Fitting a nanobody to an Acorus pectinesterase inhibitor domain

A protein surface that mixes oily side chains with amides, hydroxyls and charges poses a double problem: a binder has to cover nonpolar carbon without leaving polar groups stranded away from water. The site here, formed by helices and loops of a pectinesterase inhibitor domain-containing protein from Acorus, was such a surface. All structures and outcomes came from prediction rather than measurement, and real binding may differ.

Target sequence: MALLLLFLLLSAVQHSSADANFIKTTCGHLRFRSDVCVRLLELDQRSYAATTNEELSNIALDIITNNYTKVCNFLRDMASQHHGEPIQDPCDQCVFYYNEAVQKLHDAQALMAKKAYNDASLLVDDAVNAPNSCESVFSGAVIPSPVKQTDAYLLDDSQVTRDLIRLLIS

Starting nanobody: EVQLVESGGGLVQPGGSLTLSCAASGFTFSTSALAWYRQAPGKKRELVAFILFDGSTFYMDSVKGRFTISRDNAKNSVYLQMNSLRAEDTAVYYCAAYIIEEIEWSWGQGTLVTVSS

A model of the two together, with the target as the first chain:
Amino acid sequence: MALLLLFLLLSAVQHSSADANFIKTTCGHLRFRSDVCVRLLELDQRSYAATTNEELSNIALDIITNNYTKVCNFLRDMASQHHGEPIQDPCDQCVFYYNEAVQKLHDAQALMAKKAYNDASLLVDDAVNAPNSCESVFSGAVIPSPVKQTDAYLLDDSQVTRDLIRLLIS
Amino acid sequence: EVQLVESGGGLVQPGGSLTLSCAASGFTFSTSALAWYRQAPGKKRELVAFILFDGSTFYMDSVKGRFTISRDNAKNSVYLQMNSLRAEDTAVYYCAAYIIEEIEWSWGQGTLVTVSS
């Protein structure tokens, strides 16, 4: 009984460590949010096959671009479901900010393909205006934000992505 | 595996009360937003109420003052107390959680509430 449980625990630890080694090394180069970096990259199976910092940076950028799009679609659906109600206006305003950010993130992806890493990192940094502005919109309307936790995660994830891209600027 | 299991639906007379429960597992409950949605026959699914990790709540106008959403993080459960029920409240009620780790919504299978004389 105890020997079997110890073997199962050792196998789980060994498996996790082997799958994440390059991710942890790359995220360890960040001064801040290395835990966020690991969590973000481990969401995508492609991260375990990556062998360069550029590959991990592109995966992070792809993850946040998709997640910004999901939040935009959720807010758009909320506004549509609640036409004429007080929550509609802040949802519509957030959709505007998130649409702008999604375009900037797509432009950042194109810049990464040209190895224009500084310009790509600046666009990713600009994209944080969406989660920040969206929370300000709901606060100003005195309505609890239905995306409060998601906006907080996307802010952190975007800053990690920006910093990963910045590792490539040398 | 994420699971959301609703219970407490049934037949009730107008003006009556009913409590819906949702038991959650497979994700970090204490940091997630929880919601109740409903879908009446031939209608699209609509938000009824949500509750954030810090206990902040929001209610749609048609249920404000009659319905109360609450959460119990120790039991991984979210509740909807429905009072002064009306025929228009007849719907399948769905528990939903915004899974912060996955940045996705997950849904229960629904529980039927029928308000009829």

Residues were numbered sequentially along each chain, not by an antibody scheme. Initially, the binder's CDR2 lay against the target stretch from I143 to Q149, with binder D54 forming a salt bridge to target K148. CDR3 reached the target's helical residues N67, F74, T150 and Y153, while framework L47 met target M78 and H82. Each step made one replacement in the best design so far, called the reference, and was judged against it.

Step 1, I100->M, left the modelled interaction essentially unchanged. In CDR3, isoleucine had rested against target Q149 and Y153, whereas the more flexible methionine kept only the tyrosine contact. That was apparently an adequate substitute, but the reference retained I100.

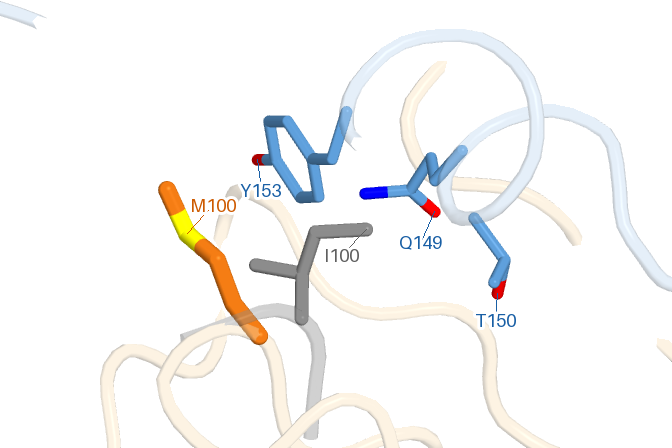
I100->M is shown with the old side chain in gray, the new one in orange, and target Q149, T150 and Y153 in blue. The close-ups each come from a single predicted structure, whose polar contacts are dashed; the text goes by what most predictions agree on, which may be fewer bonds.

In step 2, T57->L made no appreciable difference to predicted binding and was not kept. This CDR2 threonine only grazed target P144. The leucine variant could not be placed reliably, so its contacts offered no explanation.

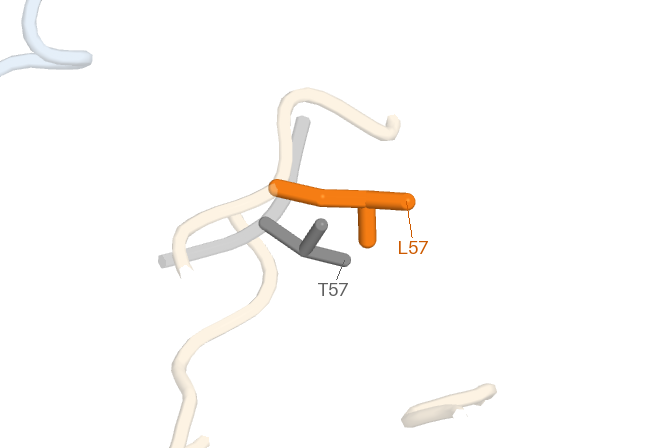
T57->L is shown with no target residue near enough to draw.

Step 3 tried A33->Q, which was expected neither to help nor to hurt. The CDR1 alanine had no consistent partner, and the longer glutamine merely brushed target residues P146 through Q149. Such glancing contact seemed to add little, and alanine stayed.

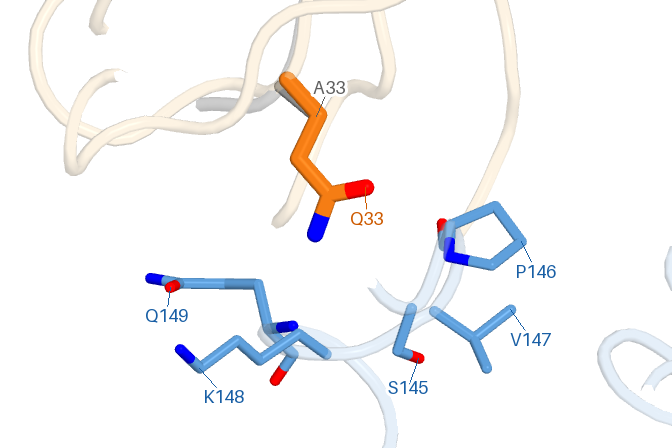
A33->Q appears beside target residues S145 through Q149.

With L52->F in step 4, the modelled interaction got weaker. The CDR2 leucine had lightly touched target P144, S145 and K148. A rigid ring may have been too bulky there, although the variant gave no dependable structure to confirm this.

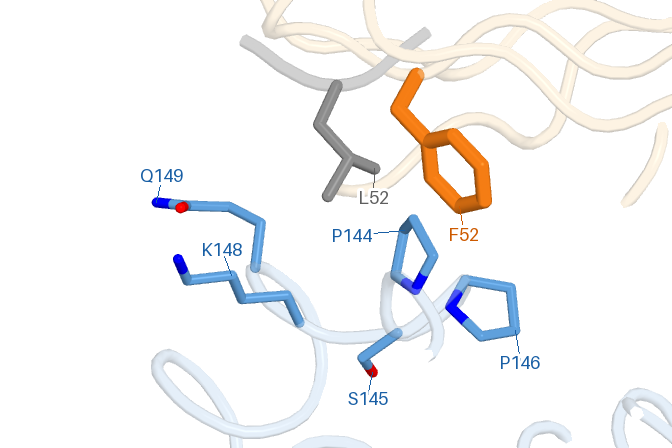
L52->F is drawn with target P144, S145, P146, K148 and Q149.

Step 5, I103->N, was expected to hurt. Isoleucine in CDR3 had leaned on target N67, and the asparagine variant's placement was uncertain. Exchanging hydrocarbon for an amide plausibly cost packing, even beside a polar target residue.

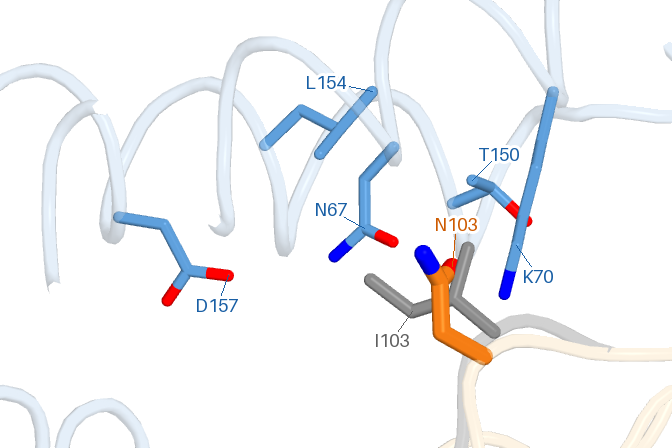
I103->N is laid onto the earlier design's pose, near target N67, K70, T150, L154 and D157.

At the same position, I103->K in step 6 also weakened the modelled interaction. No trustworthy arrangement emerged to show what became of the contact with target N67. Together, the two replacements suggested a preference for a nonpolar side chain, since both amides and charges are costly to remove from water.

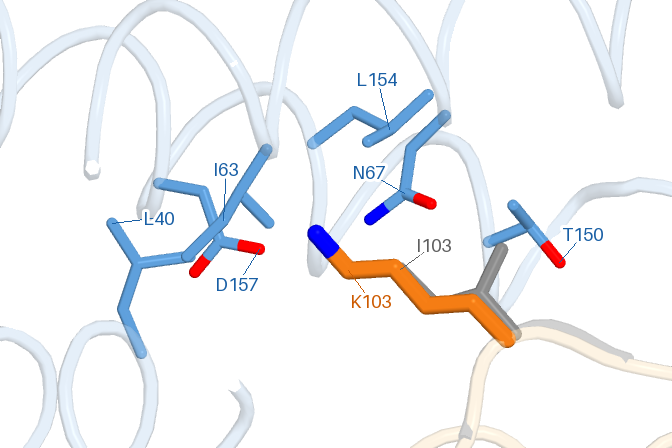
I103->K is overlaid on the earlier design's pose, among target L40, I63, N67, T150, L154 and D157.

Step 7 introduced F53->D, and the modelled interaction got stronger. The CDR2 phenylalanine had lain against target Q149. Aspartate scarcely reached that glutamine, which now formed a hydrogen bond with the backbone of binder T31 in CDR1. Removing the ring may have let the target's amide find a polar partner. This design became the reference.

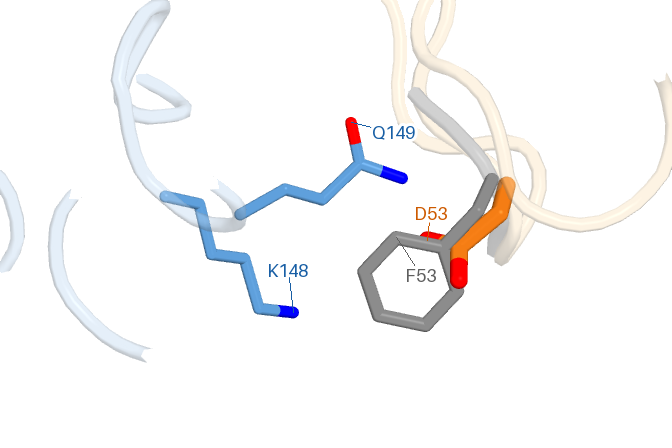
F53->D is shown next to target K148 and Q149.

Predicted binding held level after E104->D in step 8. The CDR3 glutamate had made both packing contact and a salt bridge with target K70, while aspartate, one carbon shorter, made no lasting contact. New packing between binder L52 and target K148 may have compensated, or the bridge may have been worth little. E104 remained.

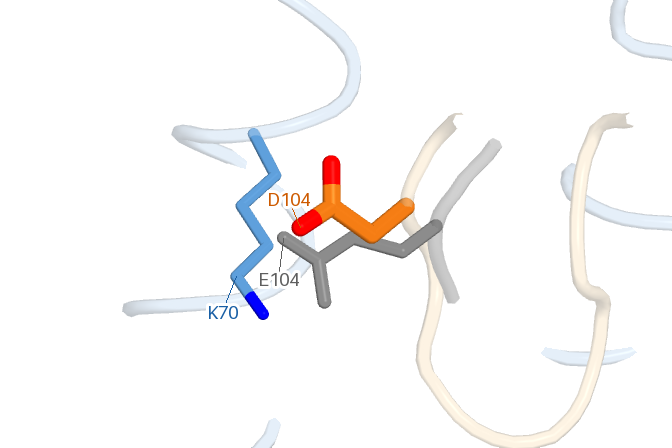
E104->D is drawn with target K70.

Step 9, E101->A, produced a weaker modelled interaction. This CDR3 glutamate had only skimmed target L43, and the alanine variant had no well-defined placement. The contacts did not account for the loss.

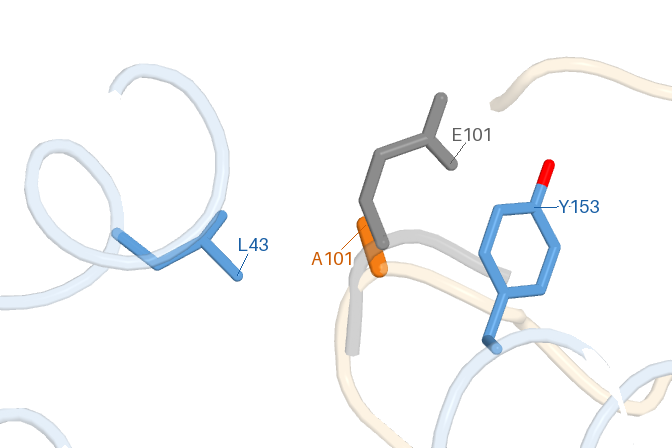
E101->A appears with target L43 and Y153.

In step 10, Y98->W made the modelled interaction far stronger. The CDR3 tyrosine had touched target Q149 and T150, hydrogen bonding to both the side chain and backbone of the latter. Tryptophan kept a hydrogen bond to T150 and reached target F74. Its indole, a broad aromatic surface carrying an NH donor, probably suited this pairing of a ring and a hydroxyl. Elsewhere, binder F50 gained contact with target I87, binder I103 met target V71, and binder D53 hydrogen bonded to target Q149. The new reference carried both D53 and W98.

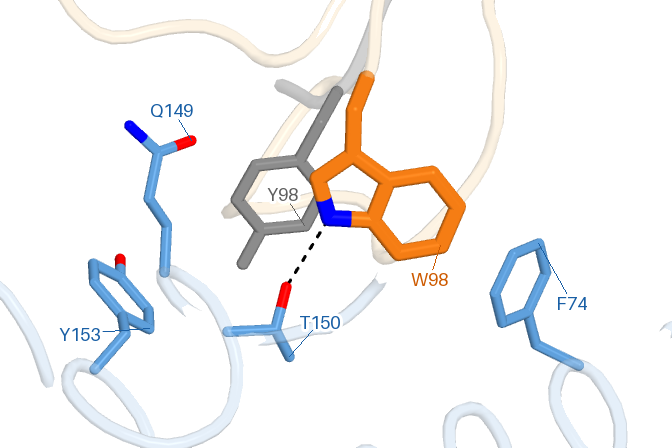
Y98->W is shown among target F74, Q149, T150 and Y153.

Step 11, W98->F, was expected to hurt greatly. Phenylalanine touched target T150 but could not hydrogen bond through its ring, and it no longer met target F74. The binder also lost the F50 contact with target I87, the I103 contact with target V71, and a hydrogen bond from its D61 backbone to target E85. Gains at target I143 and K70 did not make up for this. Aromatic character alone seemed insufficient, and W98 stayed.

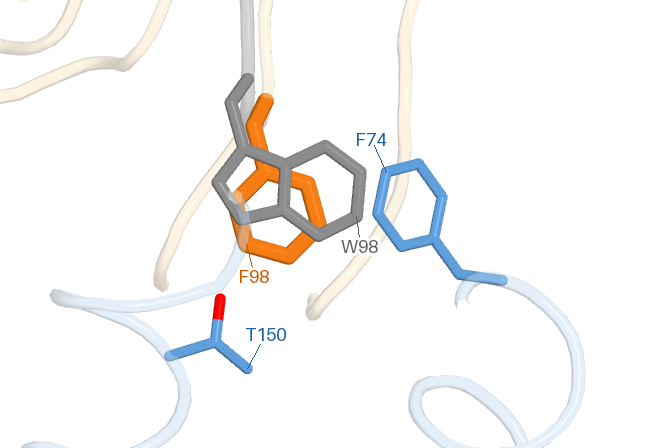
W98->F is drawn beside target F74 and T150.

The replacement F58->R in step 12 left the modelled interaction much weaker. This CDR2 ring had covered target I87, a purely hydrocarbon side chain. Arginine's charged tip was presumably a poor match, though the variant's position on the target remained unresolved.

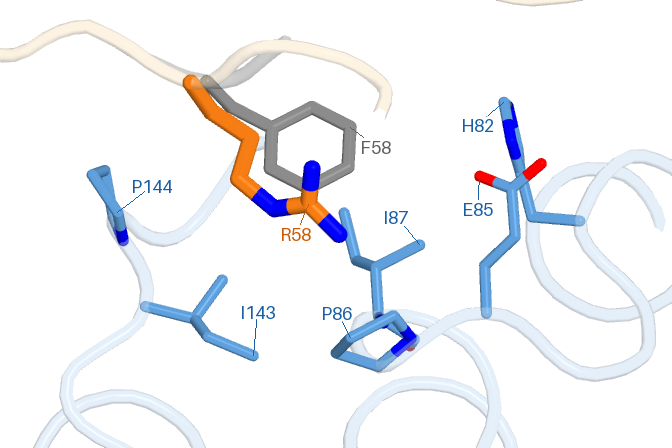
F58->R appears with target H82, E85, P86, I87, I143 and P144.

Step 13, I103->V, was neutral in the prediction. Valine preserved isoleucine's contacts with target N67, K70, V71 and T150. Unlike asparagine and lysine, it is nonpolar and branches close to the backbone, which supported the idea that this chemistry mattered more than one extra carbon. The reference kept isoleucine.

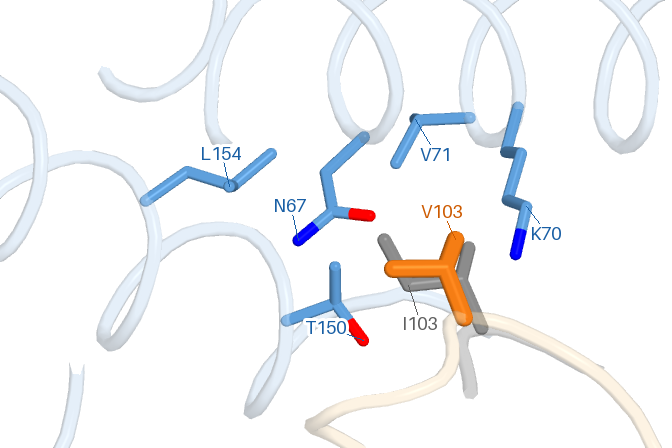
I103->V is shown with target N67, K70, V71, T150 and L154.

After D53->P in step 14, the modelled interaction was about as strong as before. Proline traded the hydrogen bond to target Q149 for packing against it, so neither that bond nor a negative charge appeared essential. D53 was retained.

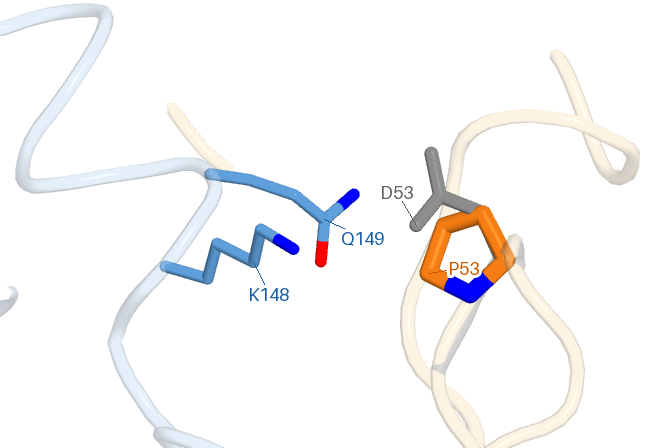
D53->P is drawn near target K148 and Q149.

Step 15 tried D53->S, and predicted binding weakened. Serine still hydrogen bonded to target Q149, but the bond between the binder's D61 backbone and target E85 disappeared. A subtle shift of the whole binder was possible; local contacts did not explain why serine fared worse than proline.

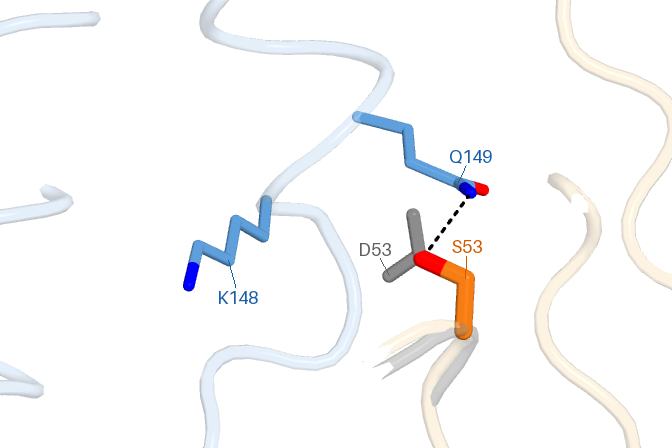
D53->S appears alongside target K148 and Q149.

In step 16, F50->M sharply weakened the modelled interaction. The CDR2 phenylalanine had spanned target I87, P144 and P146, whereas methionine met target F74 and M78 instead. Binder L47, L52 and D61 lost contacts with target H82, P144 and E85, respectively, although binder E104 gained a salt bridge to target K70. The flat ring probably seated the binder against the prolines in a way that a flexible chain could not.

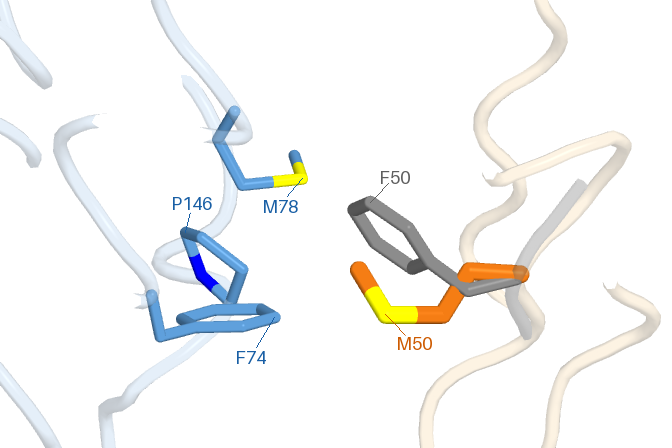
F50->M is shown with the old binder laid onto the new pose, beside target F74, M78 and P146.

Step 17, S56->I, was expected to hurt. Both side chains touched target P144 from CDR2, but their neighbors rearranged. Binder F58 gained target P144 and P146, while binder F50 lost target I87 and P144, and binder L47 lost target H82. The added bulk may have displaced more useful packing.

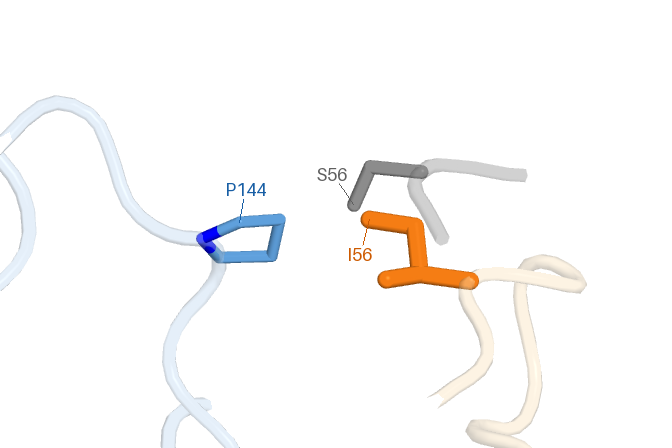
S56->I is drawn with target P144.

The best design overall was the reference from step 10, carrying F53->D + Y98->W. Its modelled interaction was far stronger than that of the starting nanobody, although the interface was predicted with only moderate confidence.

Final nanobody: EVQLVESGGGLVQPGGSLTLSCAASGFTFSTSALAWYRQAPGKKRELVAFILDDGSTFYMDSVKGRFTISRDNAKNSVYLQMNSLRAEDTAVYYCAAWIIEEIEWSWGQGTLVTVSS

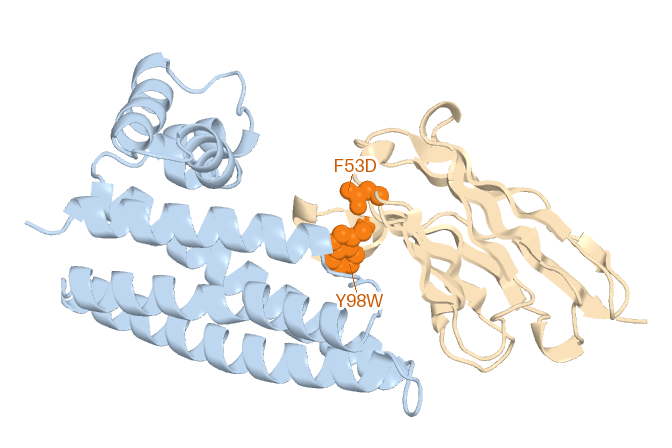
The whole final complex is shown with the target in pale blue, the binder in pale orange, and the side chains from F53->D + Y98->W as orange spheres.

For this target, the predictions favored an interface carried by aromatic binder residues: tryptophan at 98 to engage target F74 and T150 together, phenylalanine at 50 against target I87, P144 and P146, and phenylalanine at 58 against target I87. Around these, they favored isoleucine or valine at binder position 103 and aspartate or proline at 53, beside target Q149, while keeping binder L52, S56 and E101. They disfavored a smaller ring at 98, methionine at 50, arginine at 58, polar side chains at 103, serine at 53, alanine at 101, and the bulkier replacements tried at 52 and 56.